The target is a 2Fe-2S iron-sulfur cluster-binding protein from Pseudomonadota.

Target sequence: PAPVAPDAPPAHMASLIVDGKRREVPVAEGEAIVDAALRAGLDLPFACKGGMCSTCRAKVVEGTVEMAVNYALEPWELKAGYVLTCQARPTSSTVVIDYDQV

Starting binder sequence: SKKEKIVKKFIKELLKLLDKYGLKKLKKLLKKIARSLKFYVKEGKEFEFAELIFIVMSRYLKDPKARKEFYKIERRTWKELKRAERQ

Structure prediction before any mutation:
């Protein structure tokens, strides 16, 4: 289909590191990273999608995100840069997310 | 089934982990949950059973070293289950 002309600032761009490969995924304003990746056809780890488990956990290496909820990650994990990508929305224009650092 | 074998391996690995860290109360809970596996297998819901365990471990496993070991087991188990699901 033809591209849709944007009426607002461009969507965020997530660079996802999975199994040693880097993949670029556009993330809509307000969209969780895991959902954008699934829509793009990537098979990323998740289970509950509710912030209750750590399966979707990944490390933010560049950029910033905001999580809607977090019931699974401990404060020291957040301090180390980990987020639940099923709940995380980018707050910077680009983010780099590393799924290979468990 | 292939998925059943994967989940049994997952439970065994977690029980060893909990023994290593002396987490008797959580080990007892995991054993109790594990008794339900045959019901989930009968319904083809091995992934949902693993999801339950992912949630329980994420909520109750507090030791940082144990959590890091759990995450490696969790990610591997997820990958194995997803690969088996496609087959």
């Amino acid at each position: 289909p033809a591209p849709v002309a944007p009426d607002a600032p461009p969507a965020h761009m997530a660079s996802l590191i999975v199994d040693g490969k880097r993949r670029e995924v556009p993330v809509a304003e307000g969209e969780a990273i895991v959902d954008a990746a699934l829509r793009a056809g990537l098979d990323l780890p998740f289970a509950c999608k509710g912030g209750m488990c750590s399966t979707c956990r990944a490390k933010v290496v560049e950029g910033t995100v905001e999580m809607a909820v977090n019931y699974a990650l401990e404060p020291w994990e957040l301090k180390a840069g980990y987020v639940l990508t099923c709940q995380a929305r980018p707050t910077s224009s680009t983010v780099v997310i590393d799924y290979d650092q468990v | 089934s292939k998925k059943e074998k994967i989940v049994k391996k997952f439970i065994k690995e977690l029980l060893k982990l909990l023994d290593k860290y002396g987490l008797k109360k959580l080990k007892k809970l995991l054993k109790k949950i594990a008794r339900s596996l045959k019901f989930y297998v009968k319904e083809g819901k091995e992934f949902e059973f693993a999801e339950l365990i992912f949630i329980v471990m994420s909520r109750y496993l507090k030791d940082p070293k144990a959590r890091k070991e759990f995450y490696k087991i969790e990610r591997r188990t997820w990958k194995e289950l997803k690969r088996a699901e496609r087959q």

Every structure and outcome here comes from computation, with no measured affinities behind it.

## Step 1: F47W

What does a larger ring, F47W, do in the binder's third helix? Predicted binding is essentially unchanged. Phe47 rests against the target's Ala47, whereas tryptophan only grazes the target's Phe46. Farther away, binder Lys82 gains a salt bridge to target Asp43, and binder Arg75 loses touch with target Val102. The starting design remains the current lead.

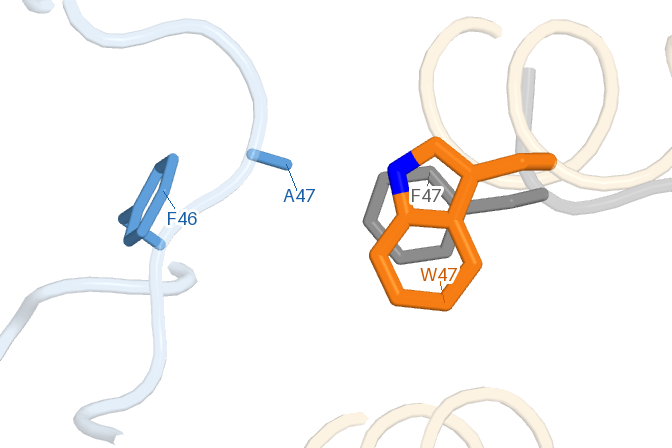
F47W beside target Phe46 and Ala47, with the old side chain in gray, the new one in orange and target residues in blue. Each close-up shows one of several predicted models, with close polar atoms joined by dashes; the discussion ignores those that don't recur across predictions.

## Step 2: Y71K

How does the fourth helix take Y71K? The modelled interaction gets weaker. Tyr71 lies against the target's Ser54, Arg57 and Glu77, and hydrogen-bonds to Glu77. With lysine, the binder cannot be placed reliably. A flexible, positive chain is probably a poor substitute for a flat ring beside the target's arginine, and the tyrosine stays.

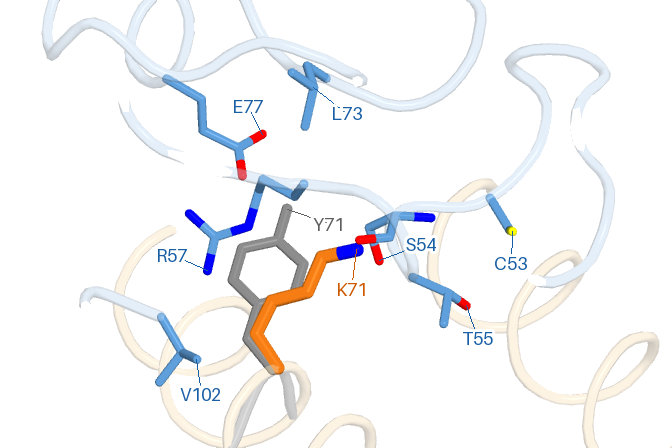
Y71K laid onto the earlier design's pose, near target Ser54, Arg57 and Glu77.

## Step 3: E51T

What comes of E51T in the third helix? Predicted binding is greatly improved. Threonine touches the same target residues as glutamate, Ala47 and Cys48, while binder Ile55 now reaches Cys48 too and binder Arg75 leaves target Val102. A short, neutral side chain plausibly suits this uncharged patch better than a carboxylate with no partner. This design becomes the current lead.

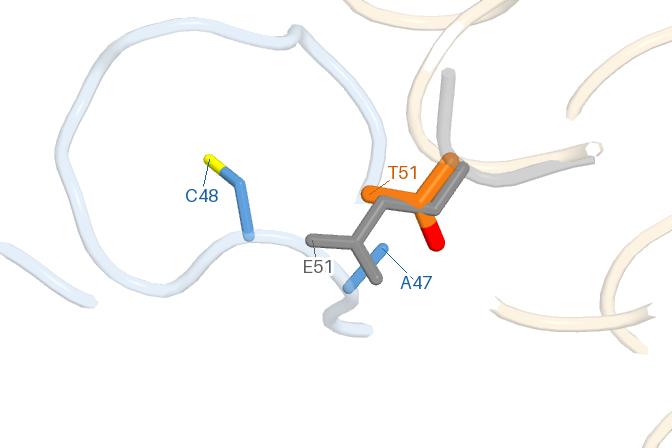
E51T with target Ala47 and Cys48.

## Step 4: P64V

Does P64V, early in the fourth helix, make a difference? It does: predicted binding is reduced. Both side chains lean on the target's Trp76, and binder Lys68 now joins in. However, several contacts along the helix fall away, including binder Arg67's packing against target Glu74 and binder Lys72's against target Val102. Proline's rigidity may help set the helix in place, and it is kept.

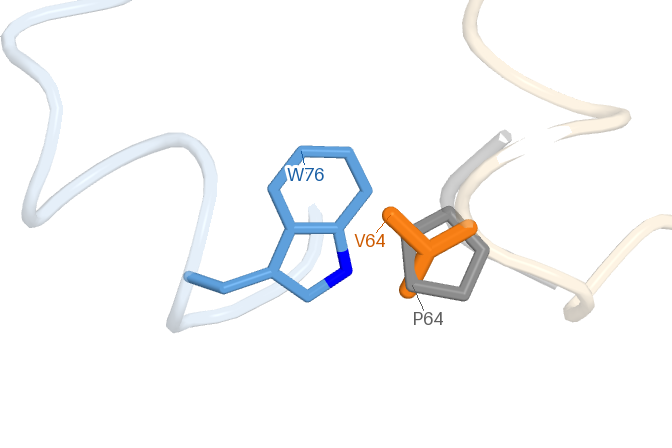
P64V next to target Trp76.

## Step 5: E74F

What happens with E74F, midway along the fourth helix? The modelled interaction gets much weaker. The binder's Glu74 hydrogen-bonds to the target's Ser54 and Thr55, including the Thr55 backbone. Phenylalanine is bulkier and cannot make those bonds, which likely explains why no dependable arrangement of the complex emerges. The change is dropped.

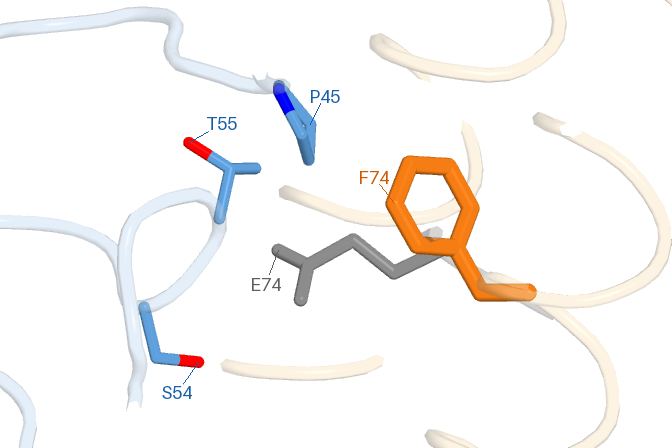
E74F with target Pro45, Ser54 and Thr55.

## Step 6: F47K

And if binder position 47 takes a positive charge, with F47K? Predicted binding is reduced, so Phe47 stays. Lysine gives up the contact with target Ala47 and finds no lasting replacement, though binder Lys82 again pairs with target Asp43. Tryptophan also left Ala47, at no cost, so that loss is hardly the whole story. The site may prefer a large hydrophobic ring to a charge.

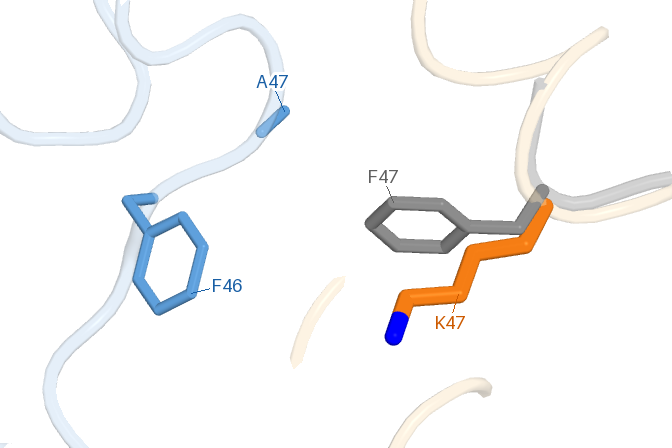
F47K near target Phe46 and Ala47.

## Step 7: R67V

How does the design respond to R67V in the fourth helix? Predicted binding falls sharply. Arg67 hydrogen-bonds to the backbone of target Ala72, lies along target Glu74 and forms a salt bridge with target Glu77. Valine has neither the reach nor the charge for this acidic patch, and the binder's placement becomes uncertain. Arginine is retained.

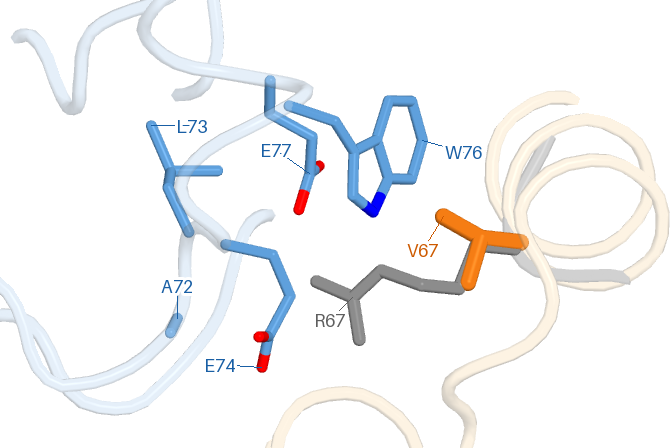
R67V with target Ala72, Glu74 and Glu77.

## Step 8: K62N

What about K62N, in the loop before the fourth helix? The modelled interaction weakens. Lys62 forms a salt bridge with the target's Glu74, while the shorter, neutral asparagine only brushes target Trp76. The binder's own Glu74 gains a salt bridge to target Arg57, but this apparently does not compensate. The current lead keeps its lysine.

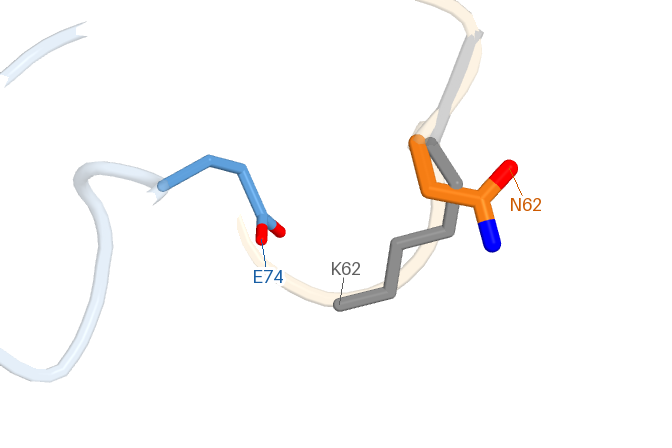
K62N near target Glu74.

## Step 9: R67Q+K72Y

Where does the pair R67Q+K72Y take the design? To a much weaker modelled interaction, and neither change is kept. Gln67 makes only faint contact with target Glu74, Trp76 and Glu77, without arginine's salt bridge or backbone hydrogen bond. Tyr72 touches target Val102 just as lysine does. Position 67 is the likelier cause given R67V, although this step cannot separate the two changes.

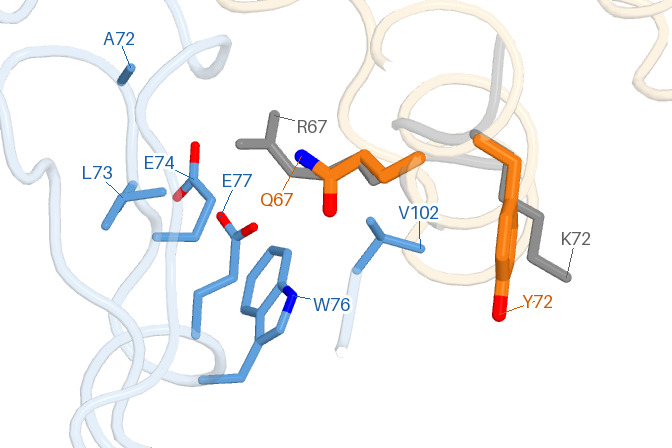
R67Q+K72Y with target Ala72, Glu74, Trp76, Glu77 and Val102.

## Step 10: F39R+F54W

What does F39R+F54W do across the second and third helices? Predicted binding is improved, and both changes enter the current lead. Binder position 39 has no persistent target contact with either residue. Trp54 sits against target Ala47, as phenylalanine did. Meanwhile, binder Ile55 trades target Cys48 for Cys53, and binder Arg67 adds packing against target Glu77. The larger ring may adjust how the helix sits, but neither change can be credited alone.

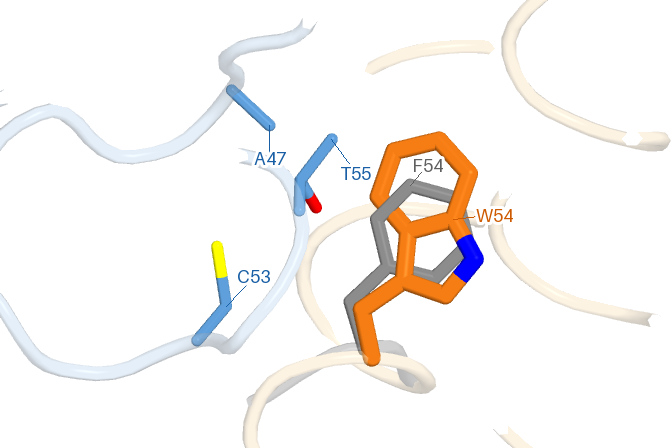
F54W with target Ala47, Cys53 and Thr55.

## Step 11: T51V

Does it matter if T51V swaps a hydroxyl for a methyl group? Yes, predicted binding is reduced. Valine is nearly the same shape as threonine and meets the same target residues, Ala47 and Cys48. Binder Tyr71 even gains a contact with target Val102, so the contacts do not explain the decline. Some polarity may be useful here, and Thr51 stays.

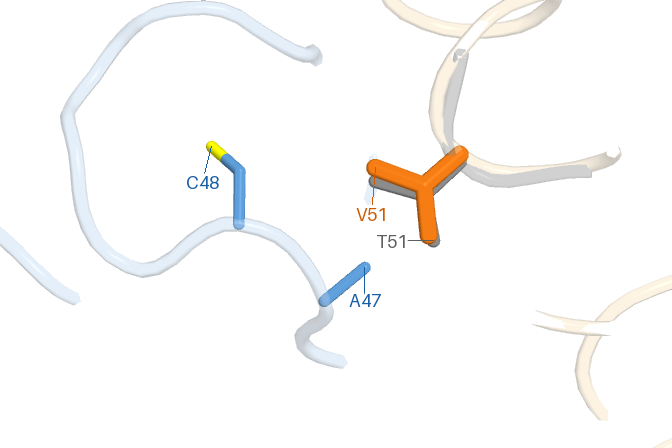
T51V beside target Ala47 and Cys48.

## Step 12: R75N

What follows from R75N in the fourth helix? The modelled interaction becomes far weaker, and the change is discarded. Arg75 rests on target Pro45 and hydrogen-bonds to the backbones of target Thr55, Arg57 and Tyr99. With asparagine, the prediction settles on no trustworthy binding position. It is probably too short to span those backbone groups, whose bonds seem to outweigh any repulsion between Arg75 and the target's nearby Arg57.

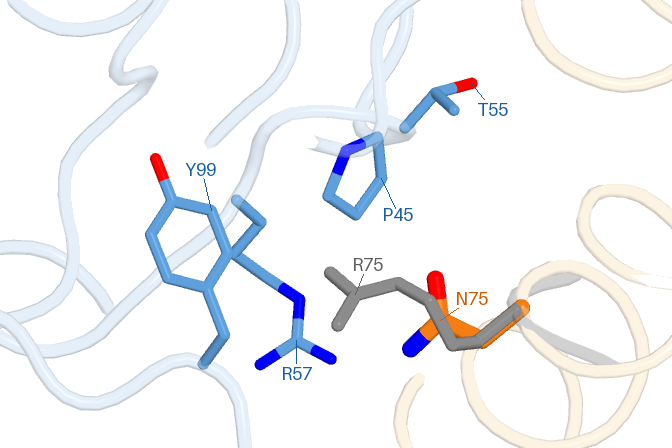
R75N laid onto the earlier design's pose, with target Pro45, Thr55, Arg57 and Tyr99.

## Step 13: F47H+W54M

How does the third helix fare with F47H+W54M? Predicted binding is reduced. Both original rings touch target Ala47. His47 holds no stable target contact, and Met54 merely skims target Ala47, Cys53 and Thr55. Binder Ile55 also loses target Cys53, and binder Ser58 loses target Ala72. Thinner hydrophobic packing is a plausible cause, though either change could be responsible. Both are set aside.

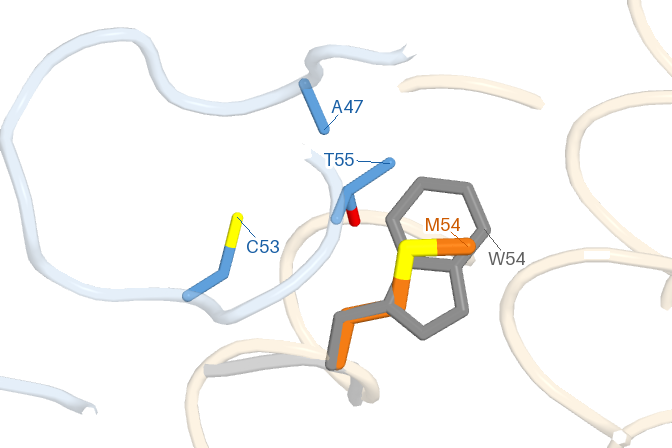
W54M near target Ala47, Cys53 and Thr55.

## Step 14: Y71F

What is the effect of removing a hydroxyl with Y71F? The modelled interaction stays about the same. Phenylalanine loses the hydrogen bond to target Glu77 but still lies against target Ser54, Arg57 and Glu77. This suggests that the ring does most of the work at binder position 71. With no clear gain, the current lead keeps tyrosine.

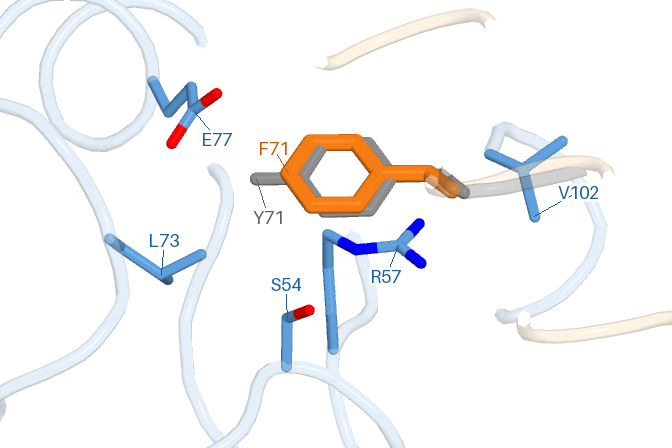
Y71F with target Ser54, Arg57 and Glu77.

## Step 15: Y71R

And Y71R at the same position? Predicted binding is greatly reduced, so Tyr71 remains. Arginine forms a salt bridge with target Glu77 and a backbone hydrogen bond with target Arg57, but it also brings positive charge close to Arg57 and gives up the contact with target Ser54. Taken with lysine and phenylalanine, this points to a site that prefers a neutral aromatic ring, even when a salt bridge is available.

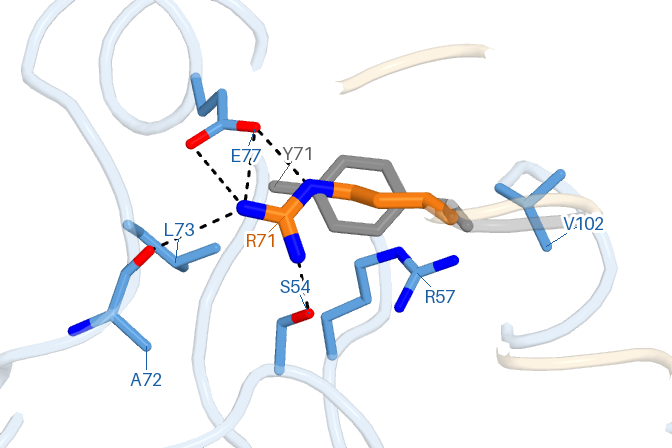
Y71R among target Ser54, Arg57 and Glu77.

## Step 16: R67N

How does a small polar residue, R67N, compare with arginine? The modelled interaction is much weaker. Asparagine only just reaches target Trp76, losing arginine's contacts with target Ala72, Glu74 and Glu77. Binder Arg75 also loses its hydrogen bond to the backbone of target Thr55. Like the valine and glutamine variants, this suggests a need for length and positive charge, and Arg67 stays.

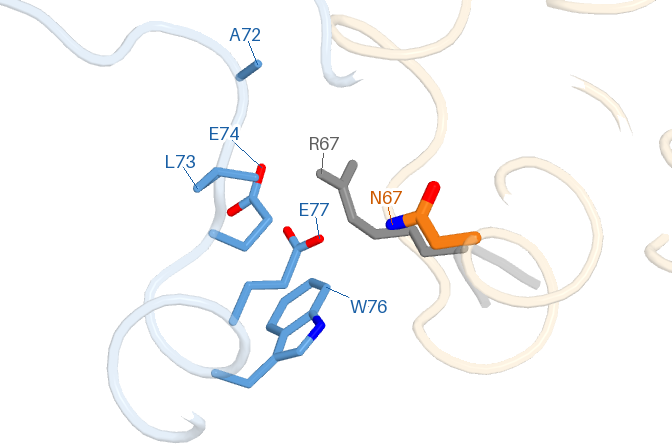
R67N with target Ala72, Glu74, Trp76 and Glu77.

## Step 17: E74Q

What happens when E74Q turns a binder acid into an amide? Predicted binding is improved. Glutamine keeps a hydrogen bond to target Thr55 and still touches target Ser54, though it no longer bonds to it. It also gains a hydrogen bond to the backbone of target Cys53, and binder Ser58 shifts its backbone bond from target Ser54 to Cys53. An amide can donate hydrogen bonds as well as accept them, and likely costs less to bury than a charge. Gln74 joins the current lead.

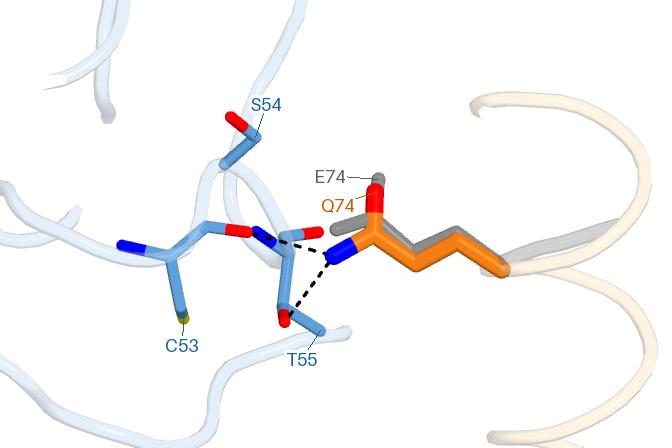
E74Q with target Cys53, Ser54 and Thr55.

## Step 18: K38I

Does K38I in the second helix alter anything? Predicted binding is about the same. Neither lysine nor isoleucine makes a sustained contact with the target, which fits the lack of effect. The current lead keeps Lys38.

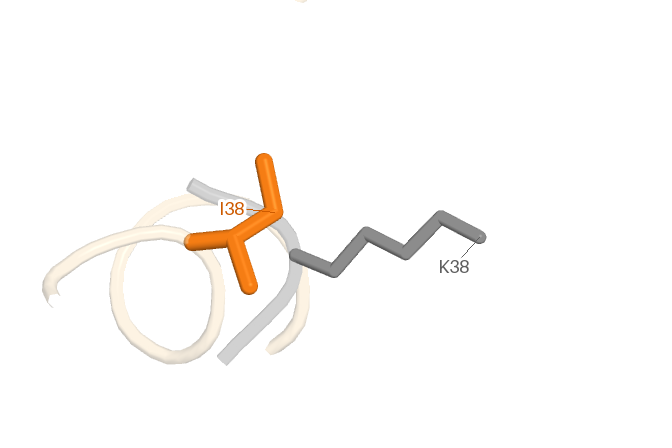
K38I, with no target residue close enough to be drawn.

## What the target wants

The best design overall carries E51T+F39R+F54W+E74Q. Its interface is predicted with confidence, and its modelled interaction is far stronger than the starting design's.

Final binder sequence: SKKEKIVKKFIKELLKLLDKYGLKKLKKLLKKIARSLKRYVKEGKEFEFATLIWIVMSRYLKDPKARKEFYKIQRRTWKELKRAERQ

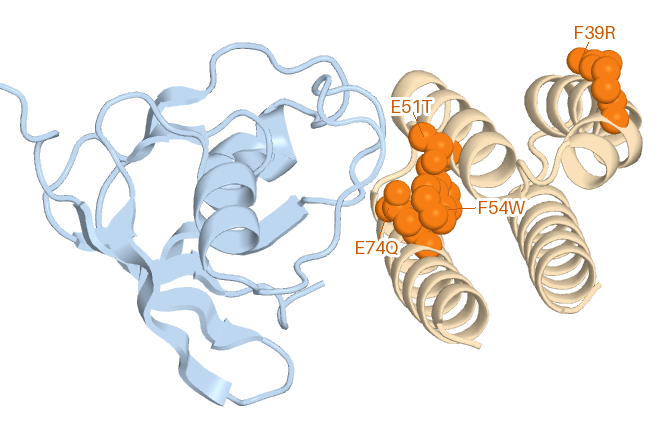
The final complex, with the target in pale blue, the binder in pale orange and side chains that differ from the start as orange spheres.

The predictions favor long, positive side chains at three binder positions. Lys62 and Arg67 face the target's acidic Glu74 and Glu77, while Arg75 reaches the backbones of target Thr55, Arg57 and Tyr99. Between the arginines, position 71 does best with a neutral aromatic ring, and position 74 with an amide that can hydrogen-bond to target Cys53 and Thr55. Proline is preferred to valine at binder position 64, beside target Trp76.

Around the target's Ala47 and Cys48, the predictions favor small, polar threonine at binder position 51, flanked by large hydrophobic rings at 47 and 54, though position 54 was only ever changed as part of a pair. Binder Ile55, Ser58, Trp78, Lys79 and Arg86 also contact the target, but were never varied.

The changes to avoid, by these predictions, are shorter neutral residues at binder positions 62, 67 and 75, positive charge at 47 or 71, glutamate or valine at 51, and a bulky nonpolar ring at 74.